Mutating an antibody against NAD kinase

The target is NAD kinase (nadK) from Syntrophomonas wolfei subsp. wolfei.

Target sequence: MKIILVNNRFKENTEKKAQEIAGQLSALNVEVIIDNGLDEPYAGTVDFIMVLGGDGTMLRAARRYGQRAIPVLGVNMGTVGFLSNIEINELAEYLPLILREEYSLEARMMLEVAVFQQQSLLTRVFCLNELLLRSNSPRMLSFALEISGQKLEPYRGDGLIVSTTTGSTAYSLSAGGPIADPQLDAFIVTPVASHIINKRPLVVSPEREISLHLLEEREAIIGIDGQIKMDFGAENRVLIKRAPHPLLMVNLKAKPFFTSIDRSLQRQ

Starting antibody Fv, numbered sequentially along each chain: VH: QVQLQQWGAGLLKPSETLSLTCAVYGGSFSGYYWSWIRQPPGKGLEWIGEIYHSGSTNYNPSLKSRVTISVETSKNQFSLKLSSVTAADTAVYYCARENFGDWSAYGMDVWGRGTLVTVSS VL: DIEMTQSPDSLAVSLGERATINCRSSQSVLYSSNNKNYLAWYQQNPGQPPKLLIYWASTRESGVPDRFSGSGSGTDFTLTISSLQAEDVAVYYCQQYYSTPRTFGQGTKVEIK

The two are predicted to dock like this:
Amino acid sequence: MKIILVNNRFKENTEKKAQEIAGQLSALNVEVIIDNGLDEPYAGTVDFIMVLGGDGTMLRAARRYGQRAIPVLGVNMGTVGFLSNIEINELAEYLPLILREEYSLEARMMLEVAVFQQQSLLTRVFCLNELLLRSNSPRMLSFALEISGQKLEPYRGDGLIVSTTTGSTAYSLSAGGPIADPQLDAFIVTPVASHIINKRPLVVSPEREISLHLLEEREAIIGIDGQIKMDFGAENRVLIKRAPHPLLMVNLKAKPFFTSIDRSLQRQ
Amino acid sequence: QVQLQQWGAGLLKPSETLSLTCAVYGGSFSGYYWSWIRQPPGKGLEWIGEIYHSGSTNYNPSLKSRVTISVETSKNQFSLKLSSVTAADTAVYYCARENFGDWSAYGMDVWGRGTLVTVSS
Amino acid sequence: DIEMTQSPDSLAVSLGERATINCRSSQSVLYSSNNKNYLAWYQQNPGQPPKLLIYWASTRESGVPDRFSGSGSGTDFTLTISSLQAEDVAVYYCQQYYSTPRTFGQGTKVEIK
């Protein structure tokens, strides 16, 4: 059995704990690959991914490995979020179930984000929470939104968020978007400080294609999961679709979304 | 390891339609751009166009009016049609994959063996 | 369209000597957001399809010998073969993949002197 152990090397406690867990797994004849974010993603075949940390570390693991259809377990290291399933002090209790593959999986929709220079693909990124288009100056943006080739009236404001249902509790919520059940597949399109009074958040079928481009020269940025930043100009276009594969999140311990929602949101 | 196998008619008369197919083995069809490139005998390479697995296409403007690239995703195949051929369309035609490393494009890393298409005069 | 111009058109080099091929693009192929040059080099042996040697201007594809190296940025690029071998007799192409249409240089034929 081979496992990737994902951590954040800049938190001393997580690096020490990752090495400790890797040693324990090795004693059980489990091969462990540590991914601390500095090296290229491990390219080989693995059976399981264990994420040590908060939602930010899970977002990175999802971007790196989410399209490989590998079970991903979030292990909380102290900061409660939406994406962890068990606490670090419970890992020893659940480890036998992990090794026997006695767990359920929850599928979480991801976005496929493609950035173009004119008509040429420059980069493609997968994300779990959201794409943010925003101004990189005091000036508002003027931009076009197309949904499956249907041009909406131009947007004017600070930007736009396109999120998954999982991302509905992240930046989309702060910008006025709805909380969505993460088991639903949908896009949530939320304007950021819109100057156009009739621009409301939209909930869109996951089968749609969403396209964005600027209508005038402005300094803008595309943000991915709040962790990747890309410059975006008038020669660029971004296309957003449902990713080919969902993130497969491991459930070992029940975490009822609706009964815990207020508590989880207070920690953002 | 990904392999590309291509086939189609190699001898055409003027005004006919060139039709080539490329099949993808040993790897994922999804998540890549699939390209056609041609090379006239003794000359350089010309990019014809590309298709994403979703069916989205980009064509060379010089050929756009005559070119159709399509996918058959259930068969891991993509095809080229070039209408109204002339002797100037005589070339070796290649299919290729444009790959992504770290979510960035990095050229055409897998190529088919090529198909010589001759348009008689 | 981004035009790609190679020099020289042909090059004769003694075995074991250095071969240098230049490529110029009519526009920058540098994407500032990731600081990468969207430029590739291909080798085409007689009767064979092109083979990817270098991508992002300077990164060797897996399995490409160390004697091949790429350099340059923006609009000016160089492919260097540090010690020419007999199997390196081929036509070499640069190619931009920054924008559509994808465009290739006209090719440089490398021969043994």
């Amino acid at each position: 059995m081979k496992i990737i152990l994902v951590n954040n090397r800049f938190k001393e406690n997580t690096e020490k704990k990752a090495q400790e867990i890797a040693g324990q797994l090795s004693a059980l004849n489990v091969e462990v690959i540590i991914d601390n974010g500095l090296d290229e993603p491990y390219a080989g075949t693995v059976d399981f991914i264990m994420v040590l940390g908060g939602d930010g570390t899970m977002l990175r693991a999802a971007r790196r490995y989410g399209q490989r259809a590998i079970p991903v377990l979030g292990v909380n290291m102290g900061t409660v979020g939406f994406l962890s399933n068990i606490e670090i002090n419970e890992l020893a209790e659940y480890l036998p179930l992990i090794l026997r593959e006695e767990y359920s999986l929850e599928a979480r929709m991801m976005l496929e984000v493609a950035v173009f220079q004119q008509q040429s693909l420059l980069t493609r990124v997968f994300c779990l929470n959201e794409l943010l288009l925003r101004s990189n100056s005091p000036r508002m943006l003027s931009f076009a939104l197309e949904i499956s080739g249907q041009k909406l009236e131009p947007y004017r404001g600070d930007g736009l968020i396109v999120s998954t249902t999982t991302g509905s509790t992240a930046y989309s919520l702060s910008a006025g978007g709805p909380i969505a059940d993460p088991q639903l597949d949908a896009f949530i399109v939320t304007p950021v400080a819109s100057h156009i009074i009739n621009k409301r958040p939209l909930v869109v079928s996951p089968e749609r294609e969403i396209s964005l481009h600027l209508l005038e020269e402005r300094e803008a940025i595309i943000g991915i999961d709040g962790q990747i930043k890309m410059d975006f100009g008038a020669e660029n276009r971004v296309l957003i679709k449902r990713a080919p594969h969902p993130l497969l999140m491991v459930n070992l311990k029940a975490k009822p979304f609706f009964t815990s929602i207020d508590r989880s949101l207070q920690r953002q | 390891q990904v392999q590309l196998q291509q086939w189609g008619a190699g001898l055409l008369k003027p005004s006919e339609t060139l039709s080539l197919t490329c099949a993808v083995y040993g790897g994922s069809f999804s998540g890549y751009y699939w390209s056609w490139i041609r090379q006239p005998p003794g000359k350089g390479l010309e990019w014809i166009g590309e298709i994403y697995h979703s069916g989205s296409t980009n064509y060379n403007p010089s050929l756009k009016s005559r070119v159709t690239i399509s996918v058959e995703t259930s068969k891991n195949q993509f095809s080229l049609k070039l209408s109204s051929v002339t002797a100037a369309d005589t070339a070796v035609y290649y299919c290729a994959r444009e790959n992504f490393g770290d979510w960035s494009a990095y050229g055409m890393d897998v190529w088919g063996r090529g198909t010589l298409v001759t348009v008689s005069s | 369209d981004i035009e790609m111009t190679q020099s020289p058109d042909s090059l004769a080099v003694s075995l074991g000597e250095r071969a240098t091929i230049n490529c110029r693009s009519s526009q920058s192929v540098l994407y500032s957001s990731n600081n990468k040059n969207y430029l590739a080099w291909y080798q085409q042996n007689p009767g064979q399809p092109p083979k990817l040697l270098i991508y992002w201007a300077s990164t060797r594809e897996s399995g490409v010998p160390d004697r091949f190296s790429g350099s340059g940025s923006g609009t000016d690029f160089t492919l260097t073969i540090s010690s020419l071998q007999a199997e390196d007799v081929a036509v070499y192409y640069c190619q931009q993949y920054y924008s559509t249409p994808r465009t290739f240089g006209q090719g440089t034929k490398v021969e043994i002197k």

All structures and binding outcomes here are computed predictions, and none has been measured.

What happens with heavy-chain G31E+N58Q+W103D and light-chain R102Q? The starting antibody has no reliable placement on the target, so the old residues have no contacts to assign.

Prediction: The mutant is computed to be just as poor as the start. Its placement is also uncertain, and the starting design stays.

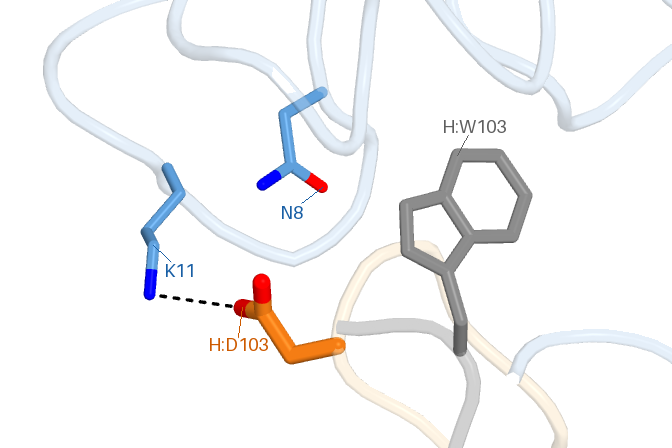
Heavy-chain W103D near target N8 and K11, with the old binder overlaid on the new pose, the old side chain gray, the new one orange and target residues blue. These views use one predicted model apiece and draw its polar contacts as dashes; the discussion ignores those that don't recur across predictions.

What does heavy-chain N99G+G101L+D102T+A105P do? All four positions lie in CDR-H3, with no defined contacts.

Prediction: The change is computed to be highly favorable, giving a new best design so far. Heavy-chain T102 grazes target E40, and heavy-chain P105 grazes target L121 and L122, while the other two make no lasting contact. Moving a glycine and adding a proline may reshape the loop, but no single mutation can be credited.

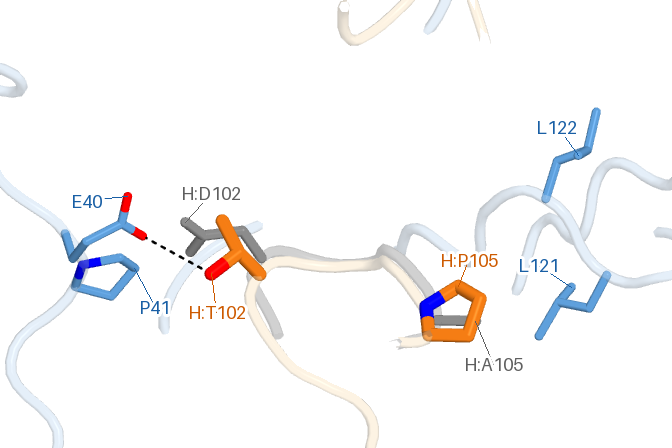
Heavy-chain D102T+A105P with target E40, P41, L121 and L122.

How does heavy-chain G31E+T102E fare? The glycine, in CDR-H1, hydrogen-bonds through its backbone to target R124, and the threonine grazes target E40.

Prediction: This pair is computed to be favorable and is carried forward. Heavy-chain E31 only brushes target R124, and heavy-chain E102 has no stable partner. The benefit may be indirect: heavy-chain S104 gains hydrogen bonds to target T123 and the L122 backbone, and heavy-chain W103 shifts from target V125 to F126, although other packing is lost.

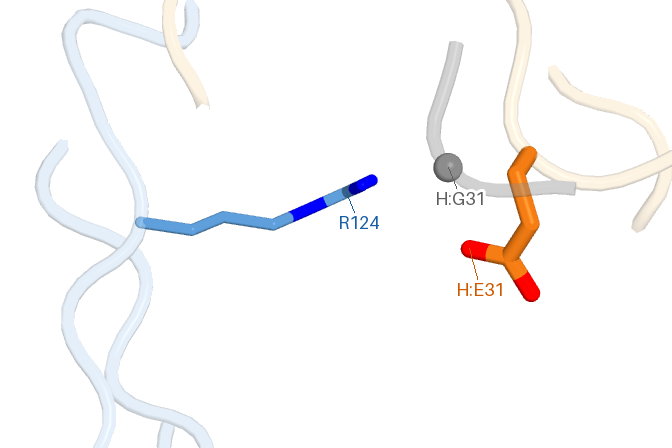
Heavy-chain G31E with target R124.

What about heavy-chain E102H alone? The glutamate has no lasting target contact.

Prediction: The computed effect is neutral, and the mutation is set aside. Histidine finds no partner either, which may explain the indifference.

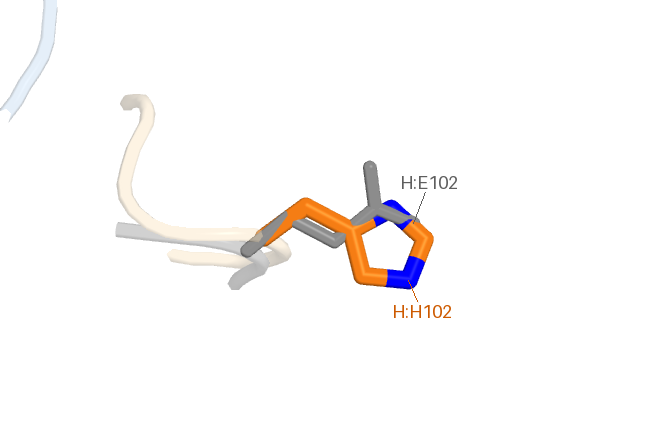
Heavy-chain E102H, with no target residue near enough to draw.

What follows from heavy-chain S54E+E102H with light-chain N34Y? Neither heavy-chain residue holds a contact, and the asparagine, in CDR-L1, brushes target T123.

Prediction: Computed to be favorable, this mutant becomes the best design so far. Heavy-chain E54, in CDR-H2, forms a salt bridge with target K241, and heavy-chain H102 packs against and hydrogen-bonds to target E40. Light-chain Y34 lies against target T123 and M230 and hydrogen-bonds to the threonine. Charge pairing and the larger aromatic side chain plausibly outweigh the loss of the heavy-chain S104 hydrogen bonds, though their shares cannot be separated.

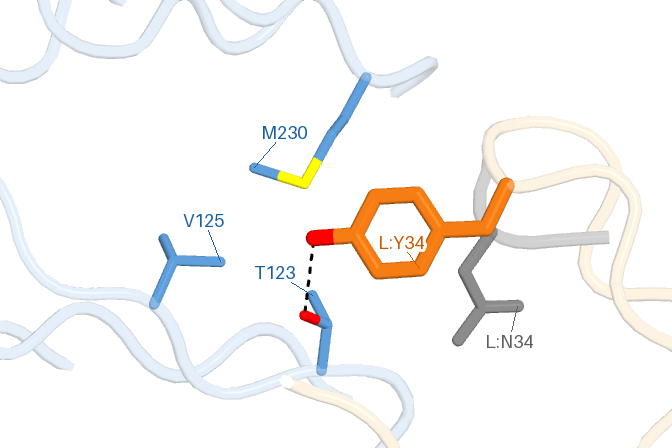
Light-chain N34Y with target T123, V125 and M230.

How does heavy-chain E31G+S56E+S104T compare? In the heavy chain, the E31 backbone hydrogen-bonds to target R124, S56 in CDR-H2 has no stable partner, and S104 in CDR-H3 grazes target L122.

Prediction: Little change is computed, so the mutant is dropped. The new glycine and glutamate hold no contacts, and threonine grazes target L122 as serine did. Heavy-chain N58 loses its hydrogen bond to the target Q119 backbone, suggesting that this bond is dispensable.

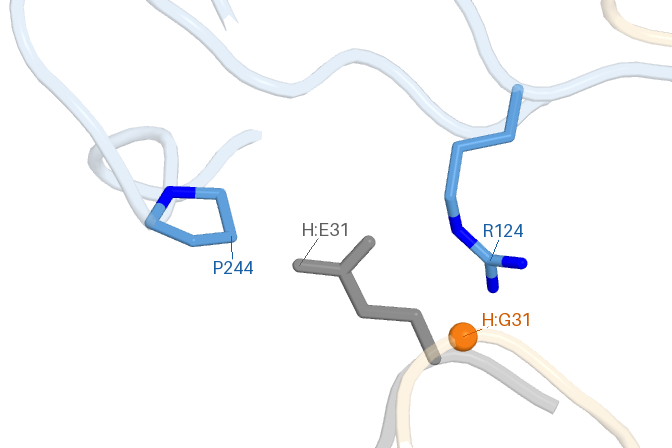
Heavy-chain E31G with target R124 and P244.

What comes of heavy-chain S104T with light-chain S99T? The first serine lightly touches target L122, and the second, in CDR-L3, target S120.

Prediction: The pair is computed to be unfavorable and is discarded. Light-chain T99 hydrogen-bonds to target Q118, among other gains, but heavy-chain F100 loses its packing against target L121 and R124, and heavy-chain E31 loses its bond to that arginine. Together, the added methyl groups may nudge the loops into a poorer fit.

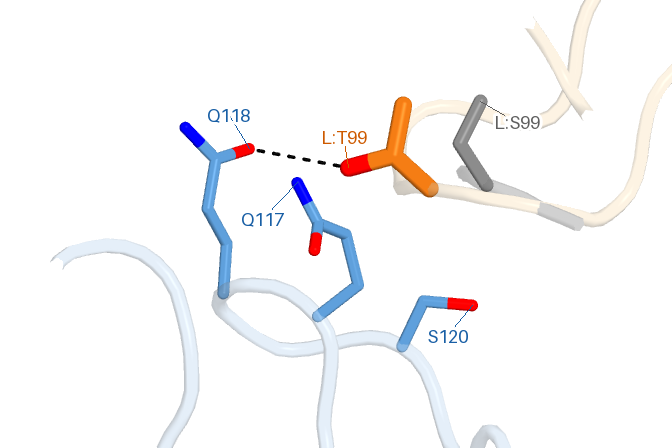
Light-chain S99T with target Q117, Q118 and S120.

What is the effect of heavy-chain L101K with light-chain S32R+S99T? The leucine has no lasting contact, while the serines skim target D231 and S120, respectively.

Prediction: The set is computed to be slightly favorable and is kept. Heavy-chain K101 has no partner, light-chain R32 skims target D231, and light-chain T99 skims target Q117, Q118 and S120. Positive charge near the aspartate may help, but such faint contacts explain little.

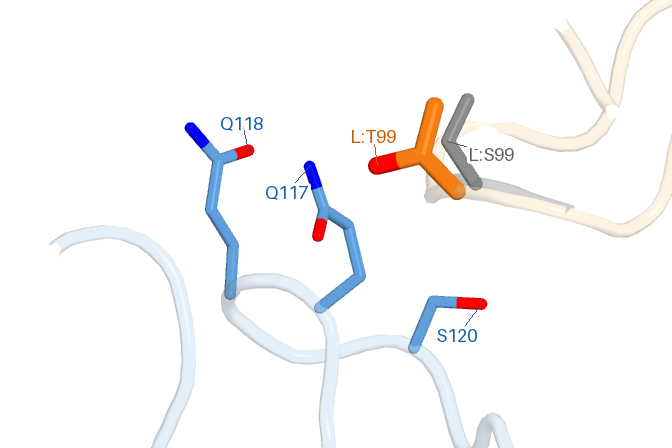
Light-chain S99T beside target Q117, Q118 and S120.

Where does heavy-chain S56D+H102Q lead? The serine holds no contact, and the histidine rests against target E40.

Prediction: The outcome is computed to be neutral, and neither mutation is kept. Aspartate finds no partner, while glutamine rests against target E40, apparently standing in for histidine.

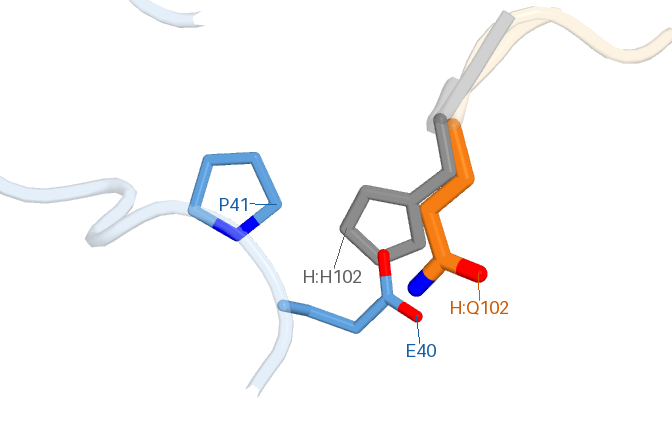
Heavy-chain H102Q with target E40 and P41.

How does heavy-chain S104T fare with light-chain T100L? The serine grazes target L122, and the old threonine, in CDR-L3, sits against target S120.

Prediction: With no clear computed difference, the best design so far stands. Heavy-chain T104 still grazes target L122, and light-chain L100 covers target Q119 and S120. The wider packing may be offset by heavy-chain E31 approaching the like-charged target E112.

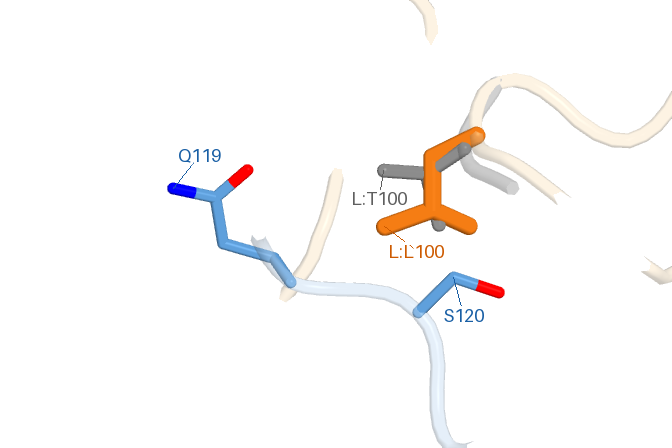
Light-chain T100L with target Q119 and S120.

What happens with heavy-chain N58H and light-chain T99K+R102D? The asparagine, in CDR-H2, hydrogen-bonds to the target Q119 backbone. In CDR-L3, the threonine skims target Q117, Q118 and S120, and the arginine hydrogen-bonds to target S120.

Prediction: This mutant is computed to be strongly unfavorable and is rejected. Heavy-chain H58 rests against target Q119, and light-chain K99 gains contacts including a salt bridge with target E235. However, light-chain D102 has no target partner, and light-chain T100 slips from target S120 to Q119. Replacing a long, positive arginine with a short acid may disrupt this patch, although that mutation is not tested alone.

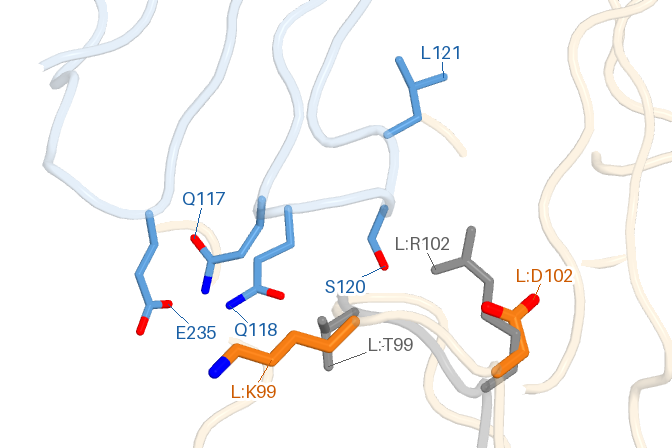
Light-chain T99K+R102D with target Q117, Q118, S120, L121 and E235.

What does light-chain T100L do by itself? The threonine sits against target S120.

Prediction: It is computed to be neutral and is not adopted. Leucine spans target Q119 and S120, while heavy-chain N58 loses its bond to the target Q119 backbone. Heavy-chain E31 pairs with target R124 but also nears target E112, so gains and losses may cancel.

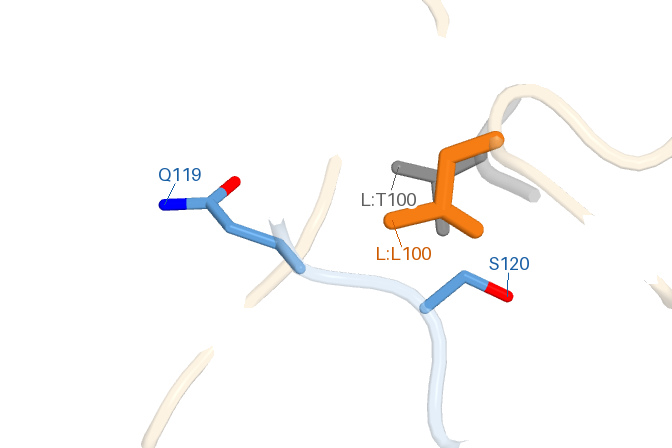
Light-chain T100L beside target Q119 and S120.

What about heavy-chain E31G+F100L+S104T? The glutamate backbone bonds to target R124, the CDR-H3 phenylalanine lies against target L121 and R124, and the serine grazes target L122.

Prediction: The computed result is essentially unchanged, and the mutant is left behind. Glycine and leucine retain only faint contacts, while threonine hydrogen-bonds to target T123. Heavy-chain W103 trades target R64, T123 and V125 for F126, and heavy-chain P105 settles against target L121 and L122, perhaps compensating for the missing ring.

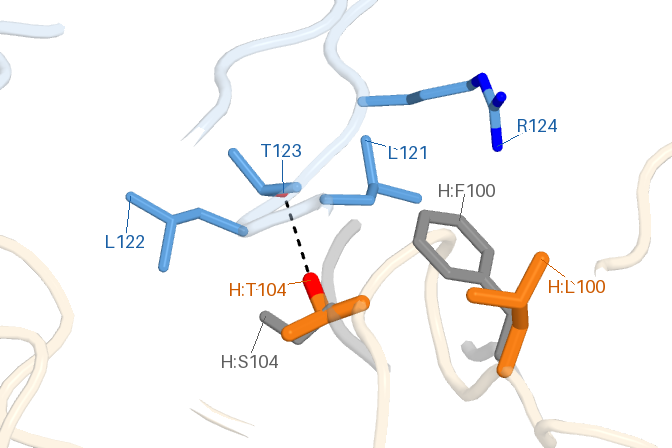
Heavy-chain F100L+S104T with target L121, L122, T123 and R124.

How does heavy-chain E31G+E50Q with light-chain T100L compare? Heavy-chain E31 bonds through its backbone to target R124, heavy-chain E50 in CDR-H2 has no stable target contact, and the threonine sits against target S120.

Prediction: The combination is computed to be favorable and becomes the best design so far. Glycine brushes target R124, glutamine holds no target contact, and leucine spans target Q119 and S120. The other two mutations have appeared in neutral mutants, so removing the charge at heavy-chain position 50 may matter, alone or in combination. The contacts do not settle this.

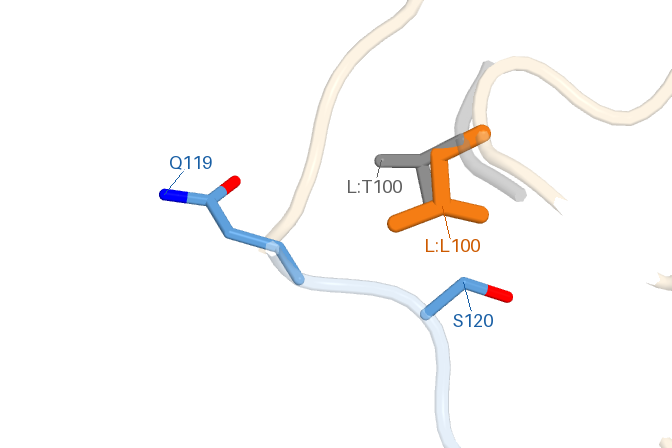
Light-chain T100L with target Q119 and S120.

What comes of heavy-chain Y52D? This CDR-H2 tyrosine lies against target R124 and hydrogen-bonds to it.

Prediction: The swap is computed to be neutral, so tyrosine stays. Aspartate makes no lasting contact, which suggests that the tyrosine's interactions are not essential.

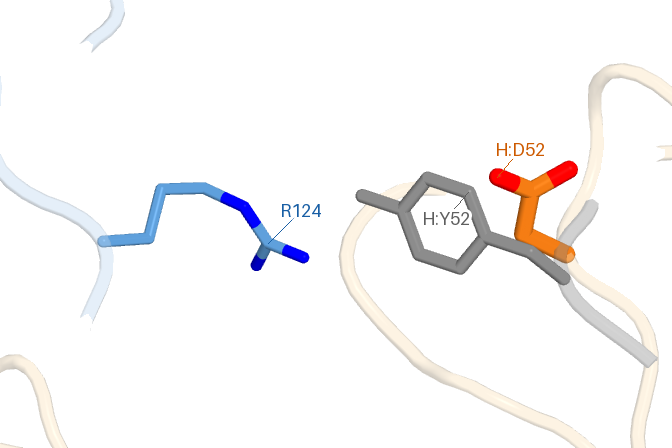
Heavy-chain Y52D with target R124.

The overall best design carries heavy-chain E50Q+S54E+N99G+G101K+D102H+A105P and light-chain S32R+N34Y+S99T+T100L. It is computed to be far more favorable than the start, with a confidently predicted interface.

Final sequence: VH: QVQLQQWGAGLLKPSETLSLTCAVYGGSFSGYYWSWIRQPPGKGLEWIGQIYHEGSTNYNPSLKSRVTISVETSKNQFSLKLSSVTAADTAVYYCAREGFKHWSPYGMDVWGRGTLVTVSS VL: DIEMTQSPDSLAVSLGERATINCRSSQSVLYRSYNKNYLAWYQQNPGQPPKLLIYWASTRESGVPDRFSGSGSGTDFTLTISSLQAEDVAVYYCQQYYTLPRTFGQGTKVEIK

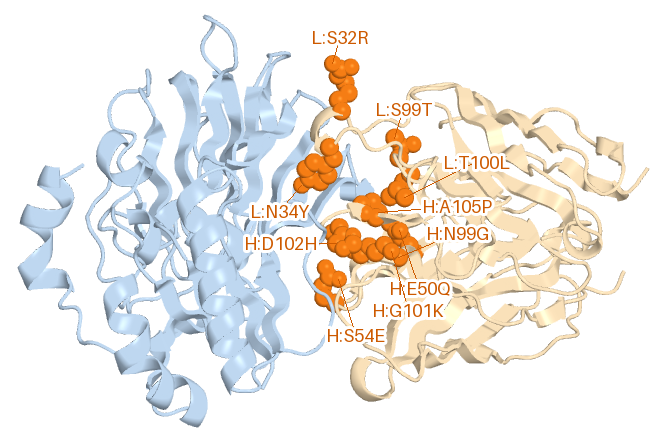
The final complex, with the target pale blue, the antibody pale orange and side chains that differ from the start as orange spheres.

The predictions favor a binder that covers the largely strand-forming target stretch from Q117 to V125 with aromatic side chains. Heavy-chain Y33 and F100 meet target L121, and light-chain Y31, Y38 and Y98 surround target L122. Heavy-chain W103 lies against target R64, R124 and V125, with its backbone hydrogen-bonded to the strand. The CDR-H3 bearing it comes from the mutant that introduced heavy-chain G99 and P105, so loop shape probably matters too.

Around this core, the favored designs place tyrosine at light-chain 34 against target T123 and M230, an acid at heavy-chain 54, and histidine or glutamine at heavy-chain 102 beside target E40. They keep light-chain R102 bonded to target S120, and combine neutral heavy-chain Q50 with heavy-chain G31 and light-chain L100. The predictions argue against heavy-chain N58H with light-chain T99K+R102D, and against adding heavy-chain S104T and light-chain S99T without other changes. Both gain new contacts while disturbing existing ones along the central stretch.